# Nanobody substitutions against a bacterial bAvd-like domain-containing protein

The target is a bacterial bAvd-like domain-containing protein.

Target sequence: MSLDKLQVYTKTSDYMCWLFPITTAFPKAQRFVLAQRIENTVLSIIECIIESNASRQKVPLIRQALTKLEVLQVLMRFAKDQRFVSLKQYEISSQRLAEIGRLLGGWMRQARQHESRSNPHAQSKPLGGQFGNPG

Starting nanobody, numbered sequentially rather than by an antibody scheme: QVQLVETGGGLVQAGGSLRLSCAASGNIRRILMAGWFRQAPGKQRELVAAINIVGSTYYADSVKGRFTISRDNTKGSVYLQMNSLKPEDTAVYYCAAWVPLSRGNFQLYWGRGTQVTVSS

Predicted structure:
Amino acid sequence: MSLDKLQVYTKTSDYMCWLFPITTAFPKAQRFVLAQRIENTVLSIIECIIESNASRQKVPLIRQALTKLEVLQVLMRFAKDQRFVSLKQYEISSQRLAEIGRLLGGWMRQARQHESRSNPHAQSKPLGGQFGNPG
Amino acid sequence: QVQLVETGGGLVQAGGSLRLSCAASGNIRRILMAGWFRQAPGKQRELVAAINIVGSTYYADSVKGRFTISRDNTKGSVYLQMNSLKPEDTAVYYCAAWVPLSRGNFQLYWGRGTQVTVSS
């Protein structure tokens, strides 16, 4: 799928564009450490989305994106607690990140269903057979 | 290794226009996100405009409606059209870009800056 038609990509890229002036305004000492970490985390999520769009095995990549999103939420809360991000900016960030999370979650569910149909062995519930009576 | 080079700065009368250009050199294959910053003497560097790879833009309130950022993804070039210039726009303008170094690792690069001077 073309990236410009993938809603999770466009929303995450737009988030980075919105975020950039905010992290650039951090105090110089925190710009080098916290701001750069936040920016790299967002860019890493975008990278996972691009890789997932190009991959037949999407679930692990979408899972990585979701994990990085959790890290990003922690970092943004820390930035708000340190007053590098205003309460209003934090609320807008939280709303936008929640939407991205819903898009990633939906994409992962869709990818799991497709990969399960493409791999019939995933339907046999091997966990049940591994621990007890093979079903 | 990656260098950003700004051109198009200069002296202009209030109300005038300038177009800044930023070209990447070196091993850069793709700019994921880019922006223009400015710094007046004795002031902190501020973001003026930014653009992502799909063309979505941000503008500082002080320049909305007067400045337009754009990019040419095939050339890796970024532009800032500055119209209705005011003396308070006087500053050194810096191009900035996020460039992937490796998976999960991105570096912000800065140009050397180009002077924009708006006389009254």

All structures and all effects on binding described here are computed, not measured.

## 1. Candidate p.Ile53Lys

**Problem.** The nanobody's Ile53, in CDR2, packs against target Tyr9. Relative to the starting design, is p.Ile53Lys predicted to bind more tightly or more loosely?

Solution. Much more loosely, and no reliable pose emerges. A flexible, charged lysine probably replaces the branched hydrocarbon poorly against the ring. The starting design remains the current lead.

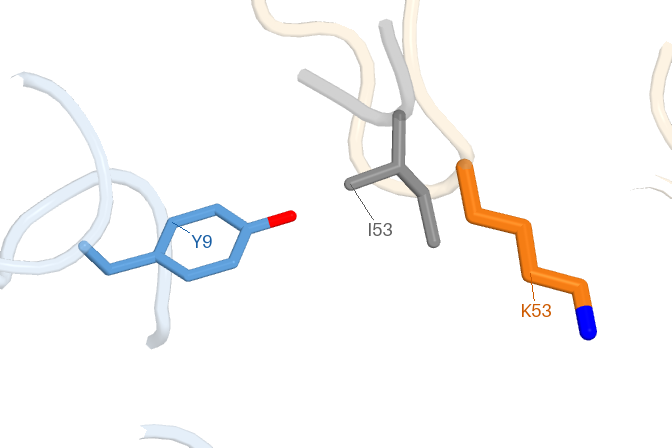
p.Ile53Lys beside target Tyr9, with the old side chain gray, the new one orange and target residues blue. The close-ups each come from a single predicted structure, whose polar contacts are dashed; a bond that most other predictions lack is treated as absent in the text.

## 2. Candidate p.Phe106Tyr

Problem. Phe106 in CDR3 lies against target Asn40, Leu43, Ser44 and Glu47, and its backbone hydrogen-bonds to Asn40. Does p.Phe106Tyr compromise predicted binding?

Solution. Yes, severely, and the candidate is dropped. It cannot be placed with confidence. Only a hydroxyl is added, which suggests that the site lacks room or a partner for it.

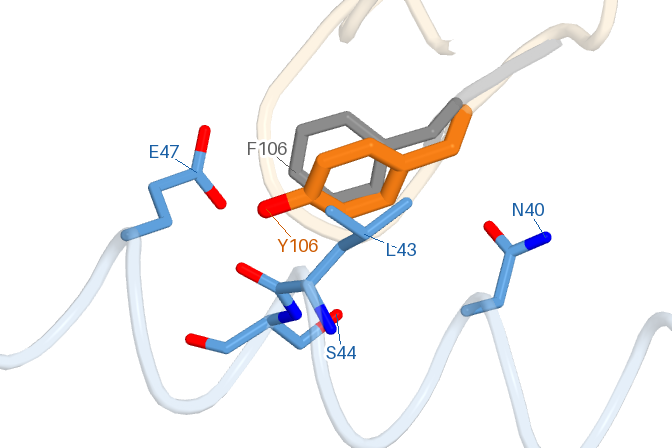
p.Phe106Tyr overlaid on the earlier pose, with target Asn40, Leu43, Ser44 and Glu47.

## 3. Candidate p.Tyr58Gly

Problem. Tyr58 in CDR2 rests on target Pro21. Would p.Tyr58Gly hurt the nanobody's modelled grip?

Solution. Yes, it would weaken it, so Tyr58 stays. Glycine makes no lasting target contact. Aromatic rings stack well on proline, and losing that packing is the likely cost.

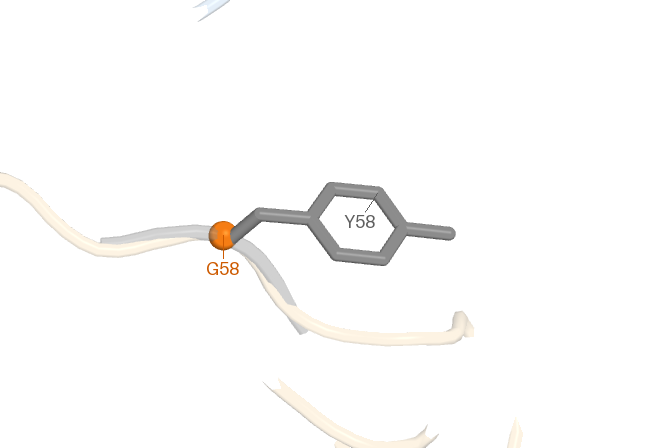
p.Tyr58Gly, with the old binder overlaid on the new pose and no target residue near enough to draw.

## 4. Candidate p.Thr57Ile

Problem. Thr57 in CDR2 has no persistent contact with the target. Should p.Thr57Ile go into an affinity-maturation round?

Solution. No; it is predicted to undermine binding badly, leaving no dependable pose. The contacts do not explain this, though threonine may help shape the loop.

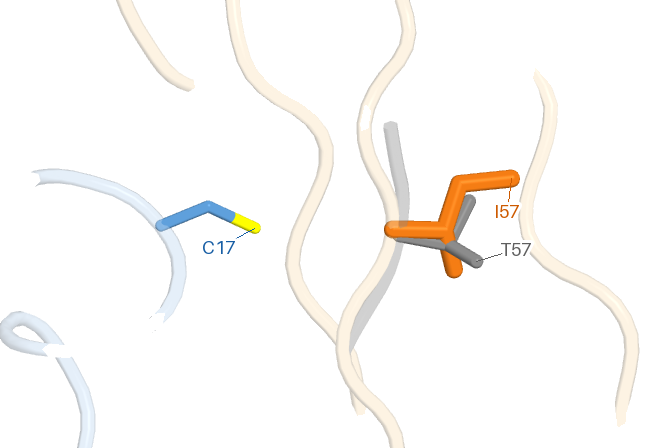
p.Thr57Ile overlaid on the earlier pose, near target Cys17.

## 5. Candidate p.Gly104Lys

Problem. The backbone of Gly104 in CDR3 hydrogen-bonds to target Ser44 and Glu47. Is it true that p.Gly104Lys would leave binding unaffected?

Solution. No, predicted binding drops sharply, and glycine stays. The pose becomes uncertain. Although Glu47 offers an opposite charge, a side chain here probably obstructs the backbone's close approach.

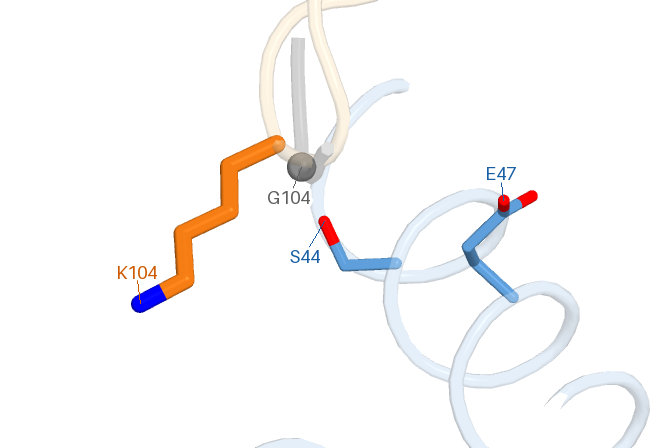
p.Gly104Lys with target Ser44 and Glu47.

## 6. Candidate p.Arg103Gln

Problem. Arg103 in CDR3 packs against target Glu47 and Glu51, forms a salt bridge with Glu51 and hydrogen-bonds to Gln64. Is p.Arg103Gln expected to bind more tightly or more loosely than the current lead?

Solution. Far more loosely, so it is discarded. No convincing pose is found. Shorter and uncharged, glutamine cannot form the salt bridge, which plausibly anchors the loop on this acidic patch.

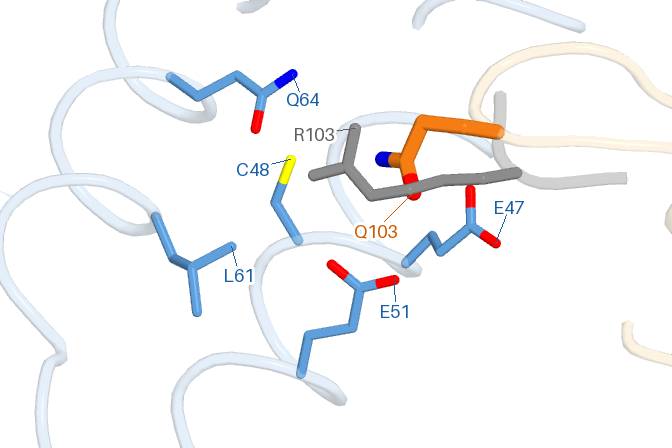
p.Arg103Gln with target Glu47, Glu51 and Gln64.

## 7. Candidate p.Gly104Tyr

Problem. The nanobody's Gly104 reaches target Ser44 and Glu47 through backbone hydrogen bonds. Does p.Gly104Tyr compromise computed binding?

Solution. Yes, heavily, and the current lead stands. The complex has no trustworthy pose. Tyrosine and lysine differ greatly yet fare alike, pointing to a need for glycine's small size or backbone freedom.

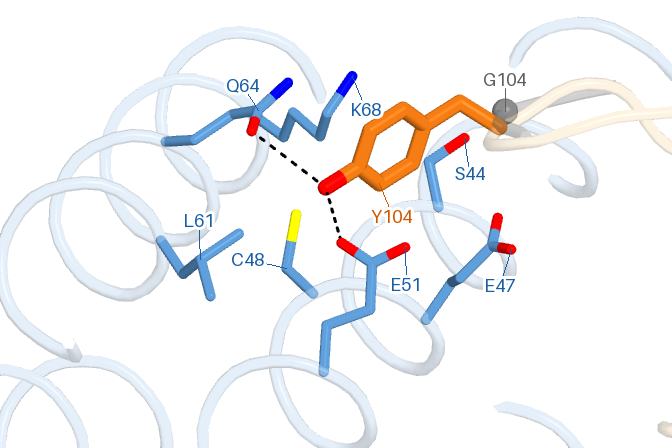
p.Gly104Tyr among target residues including Ser44, Glu47, Glu51 and Gln64.

## 8. Candidate p.Val54Ala/p.Phe106Gln

Problem. Val54 in CDR2 packs on target Tyr9, while Phe106 in CDR3 covers target Asn40, Leu43, Ser44 and Glu47. Would p.Val54Ala/p.Phe106Gln hurt the predicted grip?

Solution. Yes, greatly, and neither substitution is kept. The nanobody finds no well-defined placement. Both changes remove nonpolar surface, a plausible cause, but their effects cannot be separated.

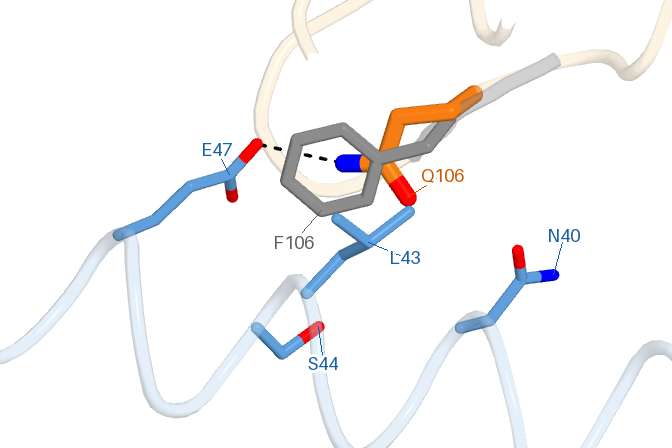
p.Phe106Gln with target Asn40, Leu43, Ser44 and Glu47.

## 9. Candidate p.Trp98Lys

Problem. Trp98 in CDR3 packs against target Met16, Phe20, Glu39 and Leu43. Should p.Trp98Lys advance to affinity maturation?

Solution. No; modelled binding suffers badly. Lys98 touches Phe20, forms a salt bridge with Glu39 and hydrogen-bonds to Thr23, but leaves Met16 and Leu43. The pose shifts, and the nanobody's Arg103 loses its links to target Glu51 and Gln64. The new contacts apparently cannot repay those losses.

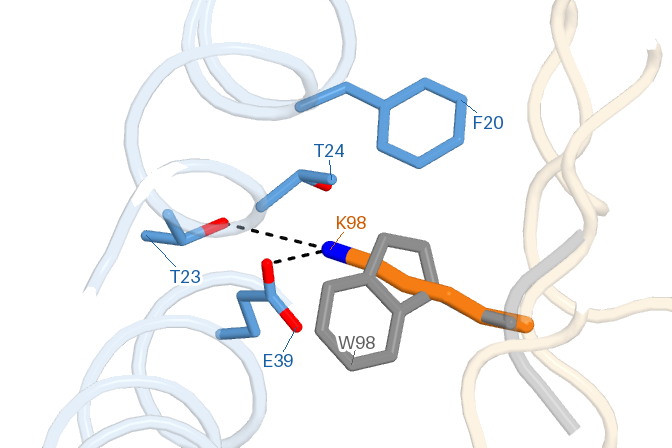
p.Trp98Lys, with the old binder overlaid on the new pose, beside target Phe20, Thr23, Thr24 and Glu39.

## 10. Candidate p.Trp98Tyr

Problem. The nanobody's Trp98 spans the nonpolar Met16, Phe20 and Leu43 of the target, along with its acidic Glu39. Is it true that p.Trp98Tyr would leave binding unaffected?

Solution. No, predicted binding rises, and this becomes the current lead. Tyr98 preserves that packing and adds a hydrogen bond to Glu39, while framework Leu47 gains contact with target Phe20. Unlike lysine, tyrosine seems to satisfy the acid without abandoning the hydrophobic patch.

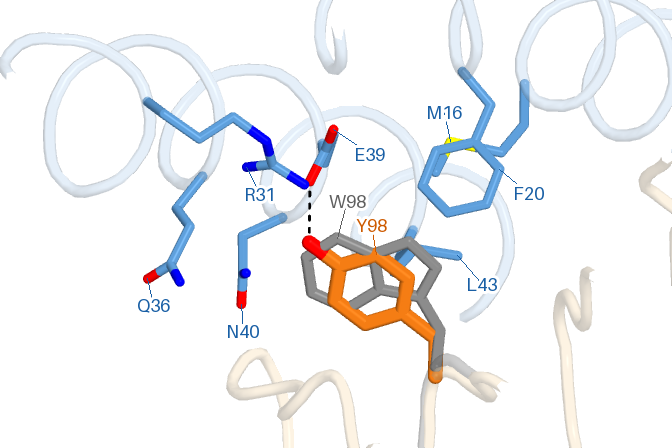
p.Trp98Tyr among target residues including Met16, Phe20, Glu39 and Leu43.

## 11. Candidate p.Tyr58Trp

Problem. In CDR2, Tyr58 packs on target Pro21. Relative to the current lead, is p.Tyr58Trp a tighter or a looser binder in the model?

Solution. Tighter, and it is carried forward. Trp58 still lies on Pro21, while the nanobody's Asn52 and Val54 gain packing on target Cys17 and Ser13, respectively. The broader ring may seat CDR2 better, consistent with the loss seen for glycine.

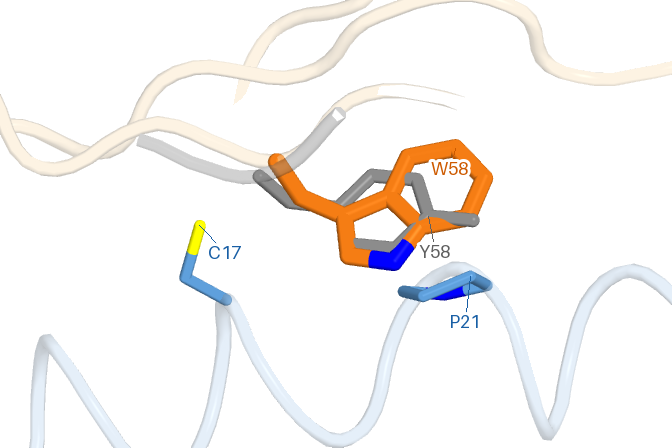
p.Tyr58Trp with target Cys17 and Pro21.

## 12. Candidate p.Trp58Met/p.Asn105Leu

Problem. Trp58 in CDR2 rests on target Pro21, and Asn105 in CDR3 only grazes target Asn40. Does p.Trp58Met/p.Asn105Leu compromise predicted binding?

Solution. Yes, substantially, so both are rejected. Met58 touches Cys17 and Pro21, and Leu105 still just brushes Asn40. The nanobody's Asn52 loses a hydrogen bond to target Asp14, and its Leu47 and Val54 lose packing. Removing the ring may unsettle CDR2, but the leucine could also be responsible.

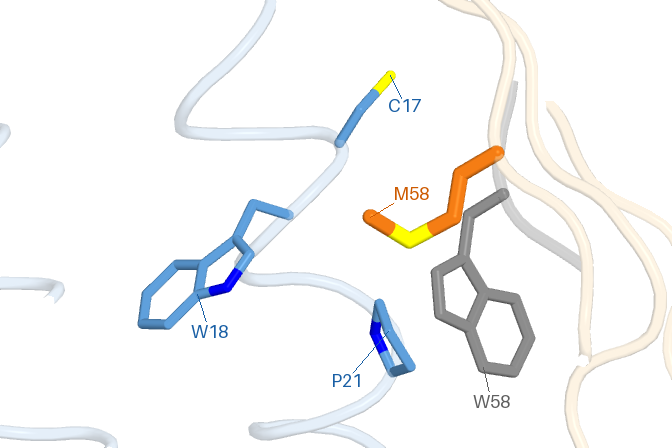
p.Trp58Met with target Cys17, Trp18 and Pro21.

## 13. Candidate p.Leu32Phe/p.Met33Phe

Problem. In CDR1, Leu32 contacts target Leu43 and Ile46, and Met33 contacts target Met16, Cys17 and Phe20. Would p.Leu32Phe/p.Met33Phe hurt the modelled grip?

Solution. No, it would improve it, and the pair joins the current lead. Both keep their partners, with Phe32 adding Glu47 and Phe33 adding Leu43. The pose shifts: framework Phe37 and Leu47 gain target Pro21 and Cys17, and the nanobody's Asn52 trades target Ser13 and Asp14 for a hydrogen bond to Tyr9. The rings probably fill this hydrophobic surface more fully, though neither can be credited alone.

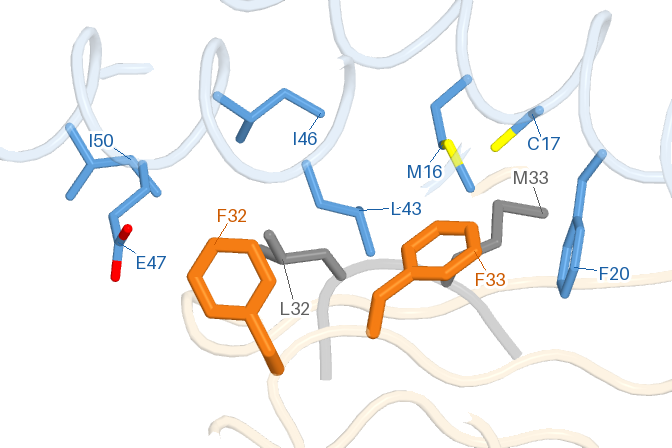
p.Leu32Phe/p.Met33Phe among target residues including Met16, Cys17, Phe20, Leu43, Ile46 and Glu47.

## 14. Candidate p.Asn52Gly

Problem. Asn52 in CDR2 now hydrogen-bonds to target Tyr9. Should p.Asn52Gly go into the affinity-maturation round?

Solution. It is optional; predicted binding is about the same, and the current lead keeps Asn52. Gly52 lightly touches target Ser13 and Cys17. The nanobody's Val54 backbone bonds to Tyr9 and its Ser56 to Ser13, perhaps offsetting the lost bond and some lost packing by its Phe32, Phe33 and Phe37.

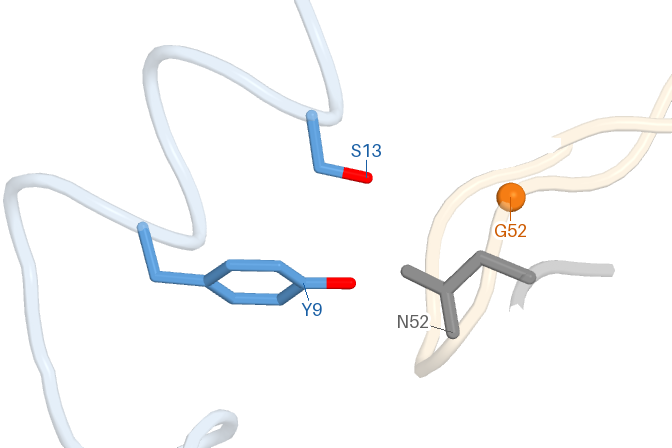
p.Asn52Gly with target Tyr9 and Ser13.

## 15. Candidate p.Phe106Trp

Problem. The nanobody's Phe106 still packs on target Asn40, Leu43, Ser44 and Glu47. Is it true that p.Phe106Trp would leave binding unaffected?

Solution. No, computed binding falls steeply, and phenylalanine stays. Trp106 retains the backbone hydrogen bond to Asn40 but stops packing on it, and the nanobody's Ala96 loses target Phe20. As with tyrosine, the larger ring may not fit.

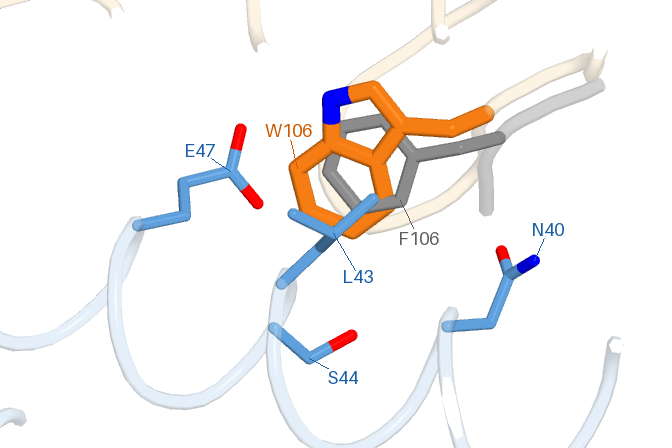
p.Phe106Trp with target Asn40, Leu43, Ser44 and Glu47.

## 16. Candidate p.Phe106Asn

Problem. Phe106 in CDR3 sets its ring against target Asn40, Leu43, Ser44 and Glu47. Is p.Phe106Asn predicted to bind more tightly or more loosely than the current lead?

Solution. Much more loosely, so it is set aside. No credible pose remains. A small polar amide presumably cannot replace the ring's packing, so this site appears selective for both size and chemistry.

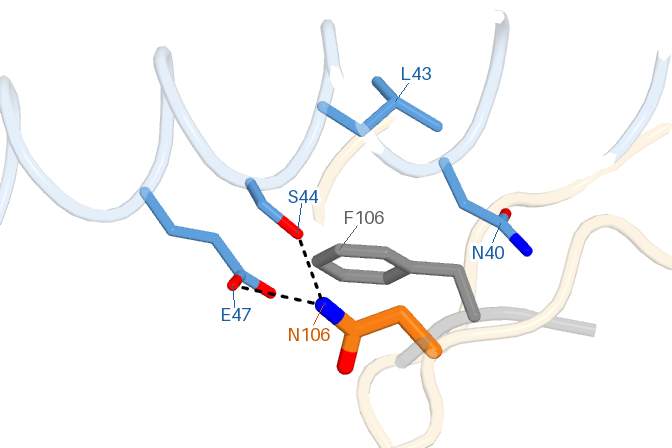
p.Phe106Asn with target Asn40, Leu43, Ser44 and Glu47.

## 17. Candidate p.Asn105Thr

Problem. Asn105 in CDR3 makes only glancing contact with target Asn40. Does p.Asn105Thr compromise predicted binding?

Solution. No, it stays essentially intact, and the current lead is unchanged. Thr105 likewise skims Asn40. Exchanging small polar residues probably matters little here, though this does not show that leucine is harmless.

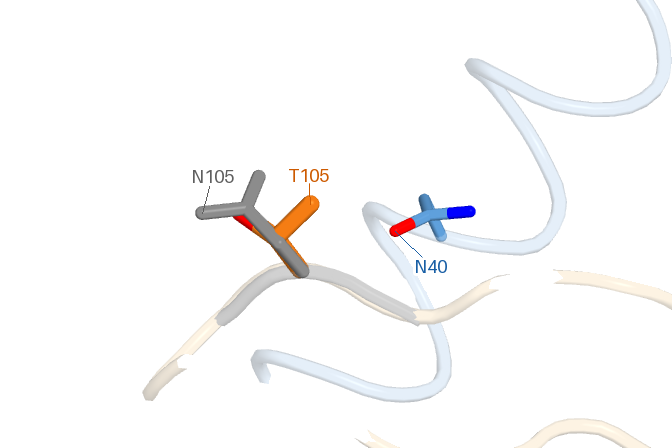
p.Asn105Thr with target Asn40.

## What this target wants

The best design is candidate 13, carrying p.Leu32Phe/p.Met33Phe/p.Tyr58Trp/p.Trp98Tyr. It has a confidently modelled interface and is predicted to bind far better than the start.

Its sequence: QVQLVETGGGLVQAGGSLRLSCAASGNIRRIFFAGWFRQAPGKQRELVAAINIVGSTWYADSVKGRFTISRDNTKGSVYLQMNSLKPEDTAVYYCAAYVPLSRGNFQLYWGRGTQVTVSS

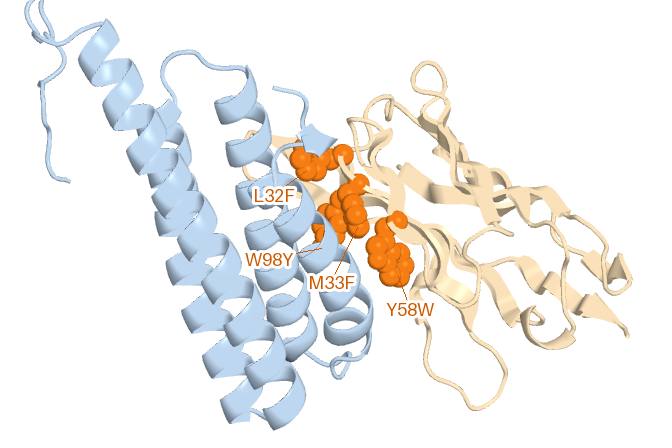
The whole final complex, with the target pale blue, the binder pale orange and the changed side chains as orange spheres.

The predictions favor aromatic coverage of the target's hydrophobic helical surface around Met16, Cys17, Phe20, Pro21 and Leu43. The nanobody supplies Phe32 and Phe33, tested only together, with support from framework Phe37 and Leu47. At its position 98 they favor tyrosine, which both packs and hydrogen-bonds to target Glu39. At 58 they favor tryptophan, which ends up against target Cys17.

In CDR3, they favor keeping Arg103 for target Glu51 and Gln64, Gly104 for a close backbone approach to Glu47, and Phe106 for the surface from Asn40 to Glu47. The nanobody's positions 52 and 105 look more forgiving, accepting glycine and threonine, respectively.

The predictions disfavor lysine at the nanobody's positions 53 and 98, isoleucine at 57, loss of the ring at 58, loss of the charge at 103, bulk at 104, and every tested replacement for Phe106.